The starting design was an 80-residue minibinder that laid two helices against the FAD assembly factor SdhE from Sphingomonas.

Target sequence: MPLCSTYMGSMHPDDELKRLHWRAHHRGTREADMMIGGFFDRHSSSWSADERTQFAELLDEQDVDIMAWAIGTQPFPERYRGELMQAMQQLDYLPIAR

Starting design: MSPLERRRRLRELKRELAFIQSFAASVGMAMKKKRRAIRAAKGGSKKNKELKRVYRNFKALFNDFLDDIRELKREIAALQ

In silico complex, binder last:
Amino acid sequence: MPLCSTYMGSMHPDDELKRLHWRAHHRGTREADMMIGGFFDRHSSSWSADERTQFAELLDEQDVDIMAWAIGTQPFPERYRGELMQAMQQLDYLPIAR
Amino acid sequence: MSPLERRRRLRELKRELAFIQSFAASVGMAMKKKRRAIRAAKGGSKKNKELKRVYRNFKALFNDFLDDIRELKREIAALQ
């Protein structure tokens, strides 16, 4: 019985989101986990497939760069211009102290 | 805790403190720019209200970093 492409099929979108969730929350510092992970948690349910792809590319950047772009102390690369970066710069996804 | 474990933990805490202090300073500079923009915008305007909303988010981040800094300093002092 031949092995068909269905055994080798593409990743399911939910699996992609689970992988992105893990990557966003395992940056290596509490602060990067909070900012990048928090951004994922608040915004990812509204993302298109293109936005998920752009976020995956953003996660390949250095955390110091990502965080500097988000707070606006360093200009972001033009390839990230768009609604994803605009939302990231709002900083509305951080835990609120009680 | 062994002396080696204590030295390793101290290095880790000091590295994290330096990282957070650098980002807190960056957030503080961004807040300063937002305060200037808020003062320059017409009071009560849509632009002024939006700037204040974003400023509150920056302030929340800054205060969280200050809390982290205080806790890290306490942990470092306890191990020295």

On the binder's first helix, Phe19 and Ile20 rested on target Thr29 and Glu31, while Phe23 and Val27 covered a nonpolar patch around target Ile71. On the second, Asn57, Phe58 and Leu61 met the target loop carrying Leu91 and Leu94, and Asp64 and Asp68 formed salt bridges with target Arg30. All structures and binding effects described here were computed, and none was measured.

## Trial 1: Asn57Met

Binder Asn57, which hydrogen-bonded to the backbone of target Gln90 and touched target Leu91, became methionine. The result was a predicted loss, and the starting design remained the incumbent. The variant could not be placed reliably, perhaps because methionine cannot donate that hydrogen bond.

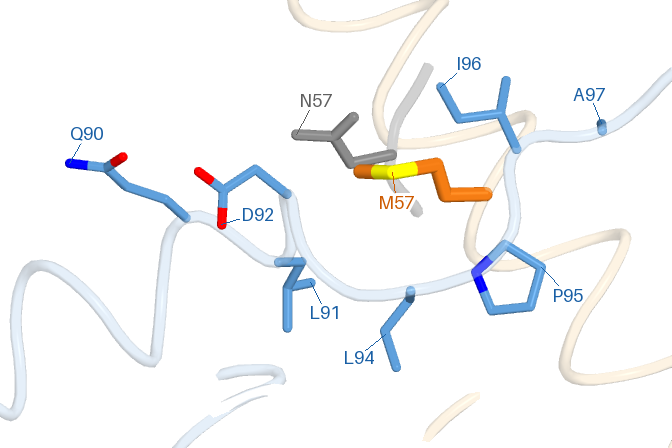
Asn57Met, with the old side chain in gray, the new one in orange, and target residues including Gln90 and Leu91 in blue. In every panel, a dashed line is a polar contact in that particular model; the description keeps to bonds found in a majority of the models.

## Trial 2: Glu16Gly and Phe65Tyr

Both edits lay beside target Glu31, where binder Glu16 brought a like charge close and Phe65 made a packing contact. The modelled interface deteriorated, and neither edit was kept. The new contacts were uncertain. Glycine may have loosened the first helix, or the tyrosine hydroxyl may have lacked room.

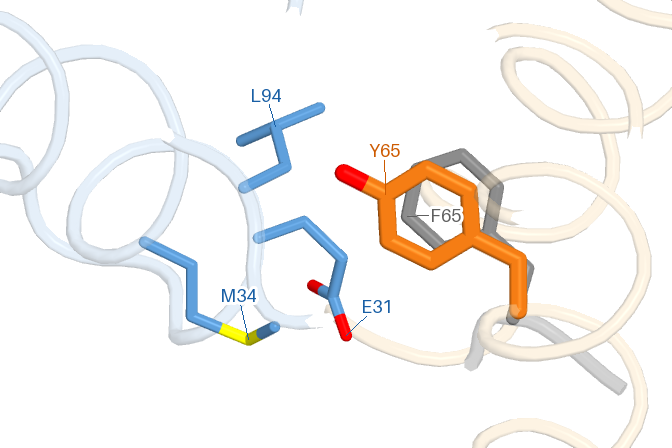
Phe65Tyr beside target Glu31, Met34 and Leu94.

## Trial 3: Asn57Phe and Leu61Ser

This trial replaced binder Asn57, the partner of the target's Gln90 backbone, and Leu61, which lay against target Met35 and Leu94. The variant was expected to be a weaker binder and was dropped. No dependable binding arrangement emerged. Either the missing hydrogen bond or a small polar group in a nonpolar site could account for the result.

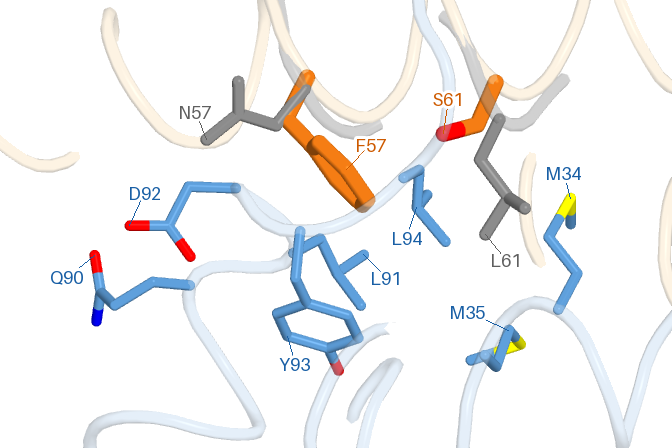
Asn57Phe and Leu61Ser, overlaid on the incumbent's pose, with target Met35, Gln90, Leu91 and Leu94.

## Trial 4: Val27Ile and Asn57Ser

Binder Val27, touching target Ile71, grew by one carbon, while Asn57, beside target Gln90 and Leu91, was shortened. A predicted loss left the incumbent in place. The variant's position was unresolved, but serine may have been too short to reach the target backbone, or isoleucine too bulky for its site.

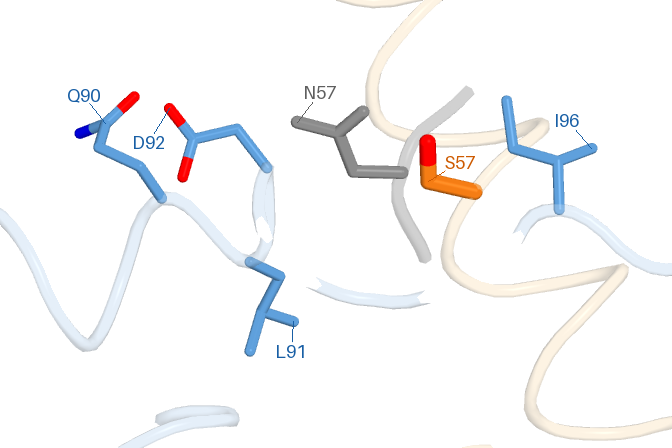
Asn57Ser near target Gln90, Leu91 and Asp92.

## Trial 5: Ser26Tyr and Asn57Gln

Binder Ser26, which only grazed target Ile71 and Thr73, became tyrosine, and Asn57, bonded to target Gln90, became glutamine. The modelled interface deteriorated, so the pair was set aside. No clear pose was found. Glutamine retains the amide, but its extra length may have spoiled the hydrogen bond geometry; crowding by tyrosine was also possible.

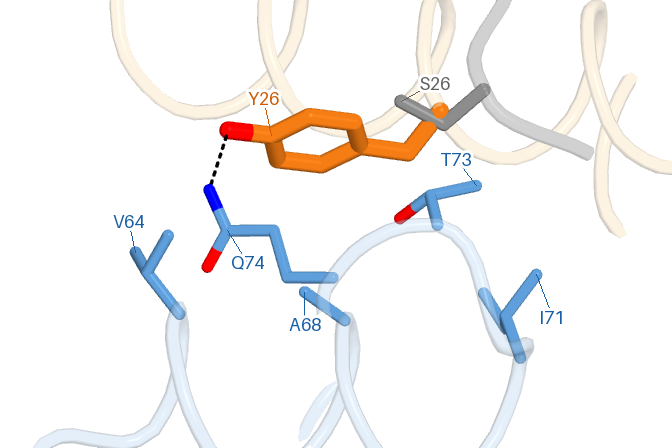
Ser26Tyr with target Ile71, Thr73 and Gln74.

## Trial 6: Asp64Glu

Binder Asp64, salt-bridged to target Arg30, was lengthened by one methylene group. The modelled interface improved, and this variant became the incumbent. Glu64 held the salt bridge and also packed against target Met34. The longer side chain probably let it reach nonpolar surface while keeping its charge near the arginine.

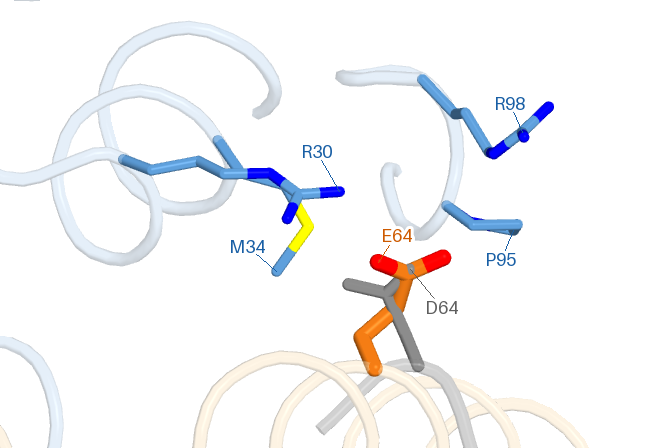
Asp64Glu alongside target Arg30 and Met34.

## Trial 7: Phe23Val and Asp68Pro

In the new incumbent, binder Phe23 nestled against target Met35, Met67 and Ile71, and Asp68 paired with target Arg30 close to target Glu31. Changing them to valine and proline brought a large predicted loss, and both edits were discarded. The complex could not be modelled with confidence. Valine would fill less of the nonpolar patch, and proline tends to break helices, so either could have contributed.

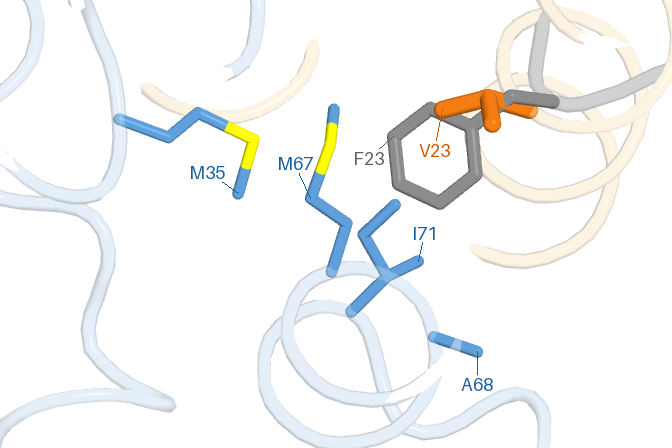
Phe23Val facing target Met35, Met67 and Ile71.

## Trial 8: Phe23Asp

Here binder Phe23 alone was changed, putting an acid where the ring had met target Met35, Met67 and Ile71. This design was expected to be a much weaker binder and was not retained. It had no well-defined placement. The likely cause was lost hydrophobic packing, compounded by the cost of burying a charge among nonpolar side chains.

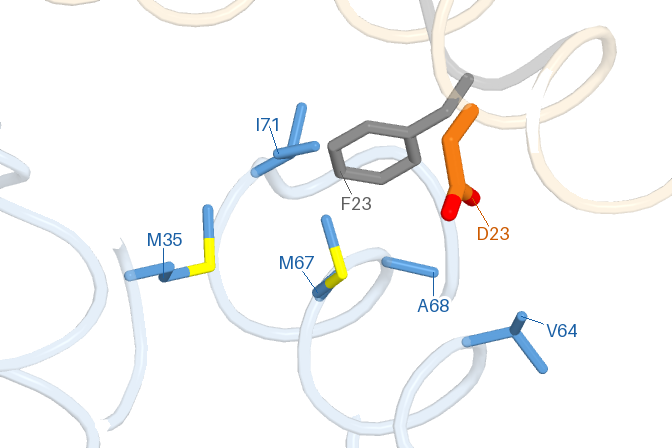
Phe23Asp with target Met35, Val64, Met67 and Ile71.

## Trial 9: Asn57Trp

Tryptophan replaced binder Asn57 at its contact with target Leu91 and the Gln90 backbone. The modelled interface deteriorated sharply, and the incumbent stood. Although the new contacts could not be established, a bulky indole seemed unlikely to reproduce the small amide's hydrogen bond. A need for that exact geometry would also fit the methionine, phenylalanine, serine and glutamine variants.

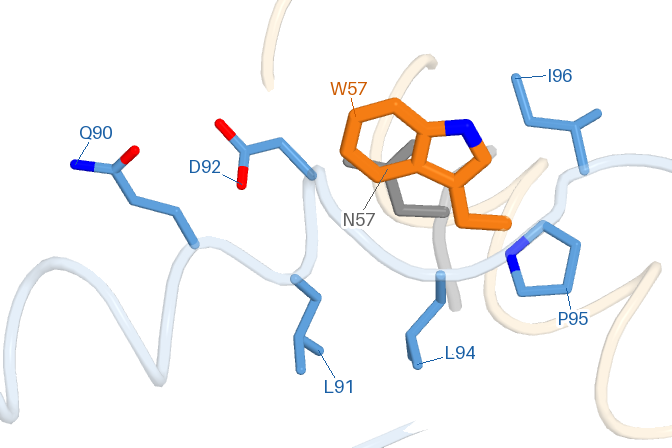
Asn57Trp next to target Gln90, Leu91 and Leu94.

## Trial 10: Ile20Tyr and Leu61Glu

Binder Ile20, resting on target Glu31, became tyrosine, and Leu61, against target Met35 and Leu94, became glutamate. The predicted loss was large, and neither edit went forward. The binding mode was unclear. A carboxylate would probably suit the leucine's greasy surroundings poorly, though the larger ring at position 20 may also have interfered.

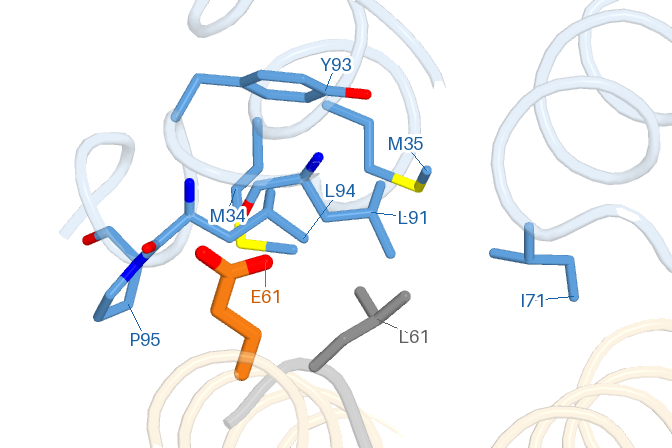
Leu61Glu, superimposed on the incumbent's pose, with target Met34, Met35 and Leu94.

## Trial 11: Glu16Ile and Asp68Gln

These edits neutralized binder Glu16 and Asp68, both near the like charge of target Glu31, with Asp68 also bridging to target Arg30. The variant was expected to be a far weaker binder, leaving the incumbent unchanged. No trustworthy pose was available to explain this. Any relief from repulsion may have been outweighed by giving up the salt bridge without a useful replacement contact.

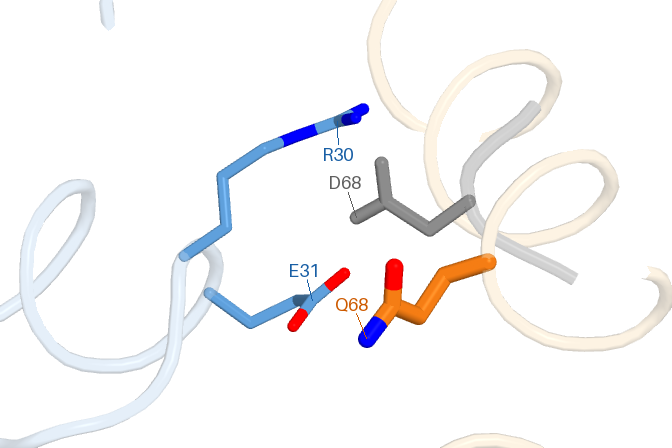
Asp68Gln beside target Arg30 and Glu31.

## Trial 12: Glu16Arg and Leu61Ser

The charge of binder Glu16, near target Glu31, was reversed, and Leu61, touching target Met35 and Leu94, was cut back to serine. A large predicted loss ruled the pair out. The structure was too uncertain to show whether arginine reached the target's acid. As in trials 3 and 10, lost leucine packing was a plausible cause, though it was not tested alone.

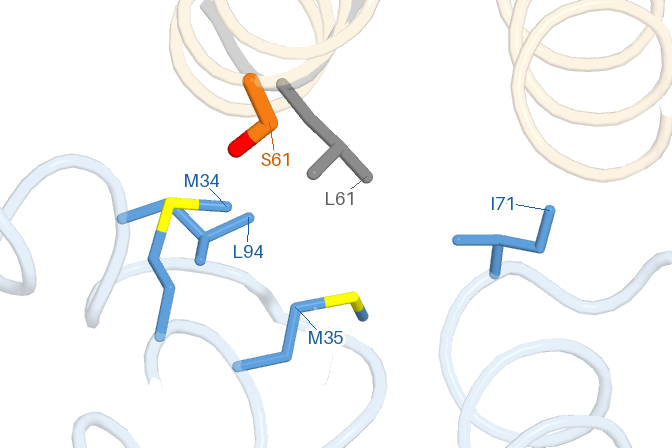
Leu61Ser, laid over the incumbent's pose, with target Met35, Ile71 and Leu94.

## Trial 13: Phe65Leu and Ala78Glu

Binder Phe65, which leaned on target Glu31, became leucine, and Ala78, which had no consistent target contact, became glutamate. The predicted gain was large, and both edits joined Glu64 in the incumbent. Leu65 still touched target Glu31 and Glu78 made no lasting contact, so the contacts did not explain the gain. Leucine may have fitted more easily than an aromatic ring, or glutamate may have helped the binder's own helix; the trial did not separate them.

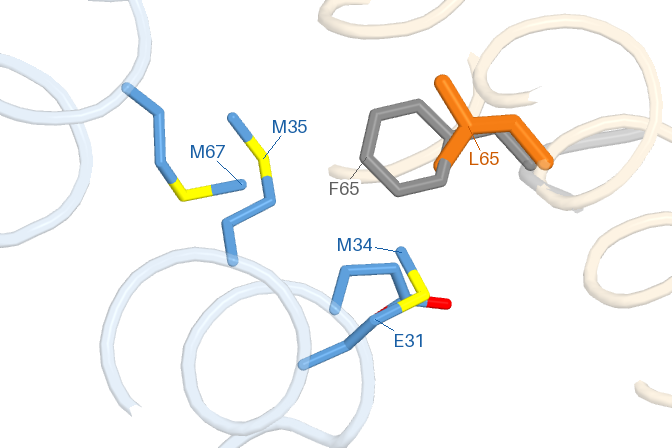
Phe65Leu among target Glu31, Met34, Met35 and Met67.

## Trial 14: Glu16His and Asp68Tyr

Histidine replaced binder Glu16, near target Glu31, and tyrosine replaced Asp68, which touched that same acid while pairing with target Arg30. The modelled interface improved, and the incumbent took on both edits.

His16 hydrogen-bonded to and packed against target Glu31, and Tyr68 lay against target Arg30. Elsewhere on the binder, Glu71 formed a salt bridge with that arginine, and Phe19 gained contact with target Glu31 as Leu65 lost it. Trial 11 had removed the same acids, so the benefit probably depended on the replacement contacts as well as any reduced repulsion.

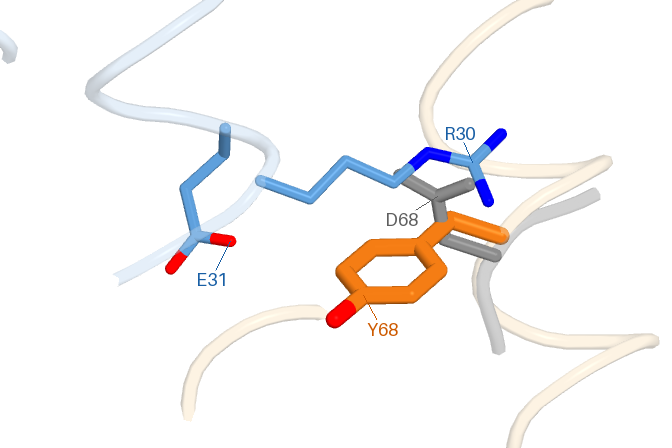
Asp68Tyr with target Arg30 and Glu31.

## Trial 15: Val27Tyr and Tyr68Trp

Both edits added bulk, at binder Val27 against target Ile71 and at Tyr68 against target Arg30. The modelled interface deteriorated severely, and they were not adopted. The variant found no convincing position on the target. One or both larger side chains may have prevented the helices from seating closely.

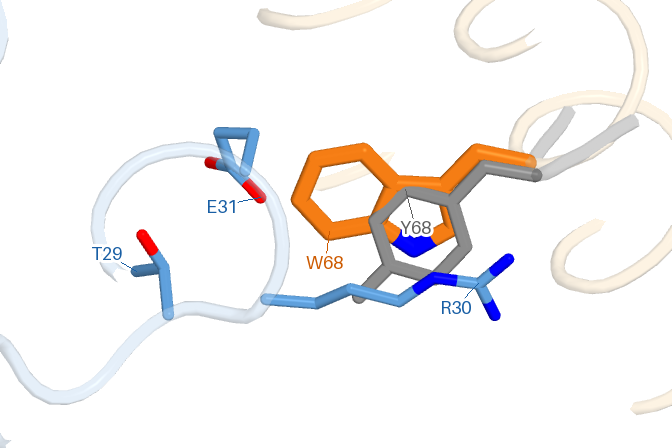
Tyr68Trp, placed on the incumbent's pose, near target Thr29, Arg30 and Glu31.

## Trial 16: Phe58Glu and Tyr68Glu

Glutamate replaced both binder Phe58, which spanned target Ile71 and Leu91, and Tyr68, which rested on target Arg30. With a large predicted loss, the variant did not displace the incumbent. Its contacts remained undetermined. The first edit probably put charge on nonpolar surface, while the second may have restored repulsion from target Glu31.

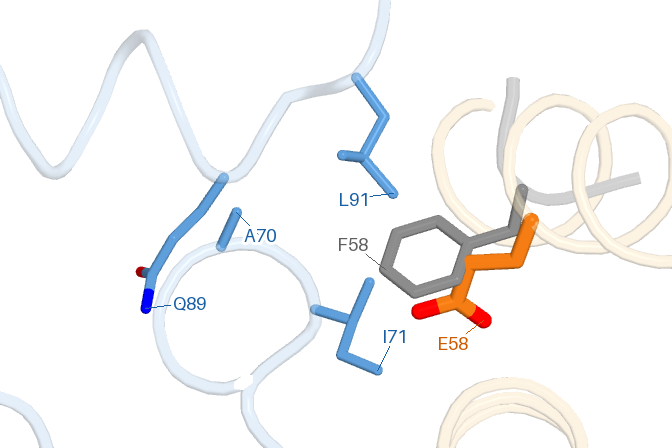
Phe58Glu near target Ala70, Ile71, Gln89 and Leu91.

## Trial 17: Phe19Lys and Ser26Tyr

Binder Phe19, by now in contact with target Glu31, Val64 and Met67, became lysine, and Ser26, at the fringe of target Ile71 and Thr73, became tyrosine. The design was expected to be a much weaker binder and was rejected. No reliable complex was obtained. Lysine may have been a poor substitute for the ring's packing, but Ser26Tyr, also present in trial 5, could have contributed.

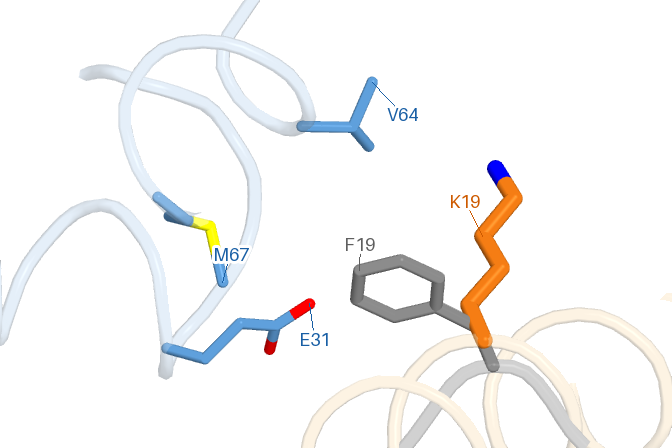
Phe19Lys, overlaid on the incumbent's pose, with target Glu31, Val64 and Met67.

## The final design

The best design was the incumbent from trial 14, carrying Glu16His, Asp64Glu, Phe65Leu, Asp68Tyr and Ala78Glu. It was expected to be a far stronger binder than the start, and its interface was modelled with confidence.

Final sequence: MSPLERRRRLRELKRHLAFIQSFAASVGMAMKKKRRAIRAAKGGSKKNKELKRVYRNFKALFNELLDYIRELKREIAELQ

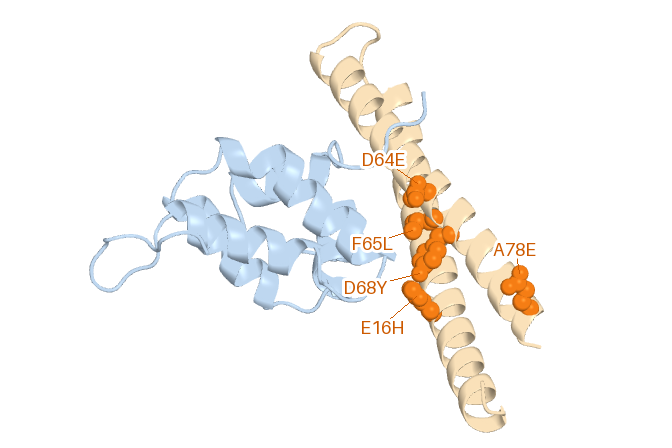
The whole final complex, with the target in pale blue, the binder in pale orange, and side chains that differ from the start as orange spheres.

## What the target wants from a binder

The predictions favored hydrophobic side chains over the target's Met35, Val64, Met67, Ile71, Leu91 and Leu94, supplied by binder Phe19, Phe23, Val27, Phe58 and Leu61. Of these, only Phe23 was tested alone. Beside them, asparagine was preferred at binder position 57 over every replacement tried, probably for its hydrogen bond to the target's Gln90 backbone.

Around target Arg30, the favored binder residues were glutamate at 64, long enough to touch target Met34 too, and tyrosine at 68, accompanied by a salt bridge from Glu71. Target Glu31 was best met by a hydrogen-bonding histidine at binder position 16, with Ile20 packed alongside. The support for His16 with Tyr68, and for Leu65 with Glu78, applied only to each pair.

The predictions argued against charged or small side chains on the nonpolar patch. More tentatively, since these edits had partners, they also disfavored glycine or proline within the helices, tyrosine at binder positions 26 and 27, and tryptophan or an acid at 68.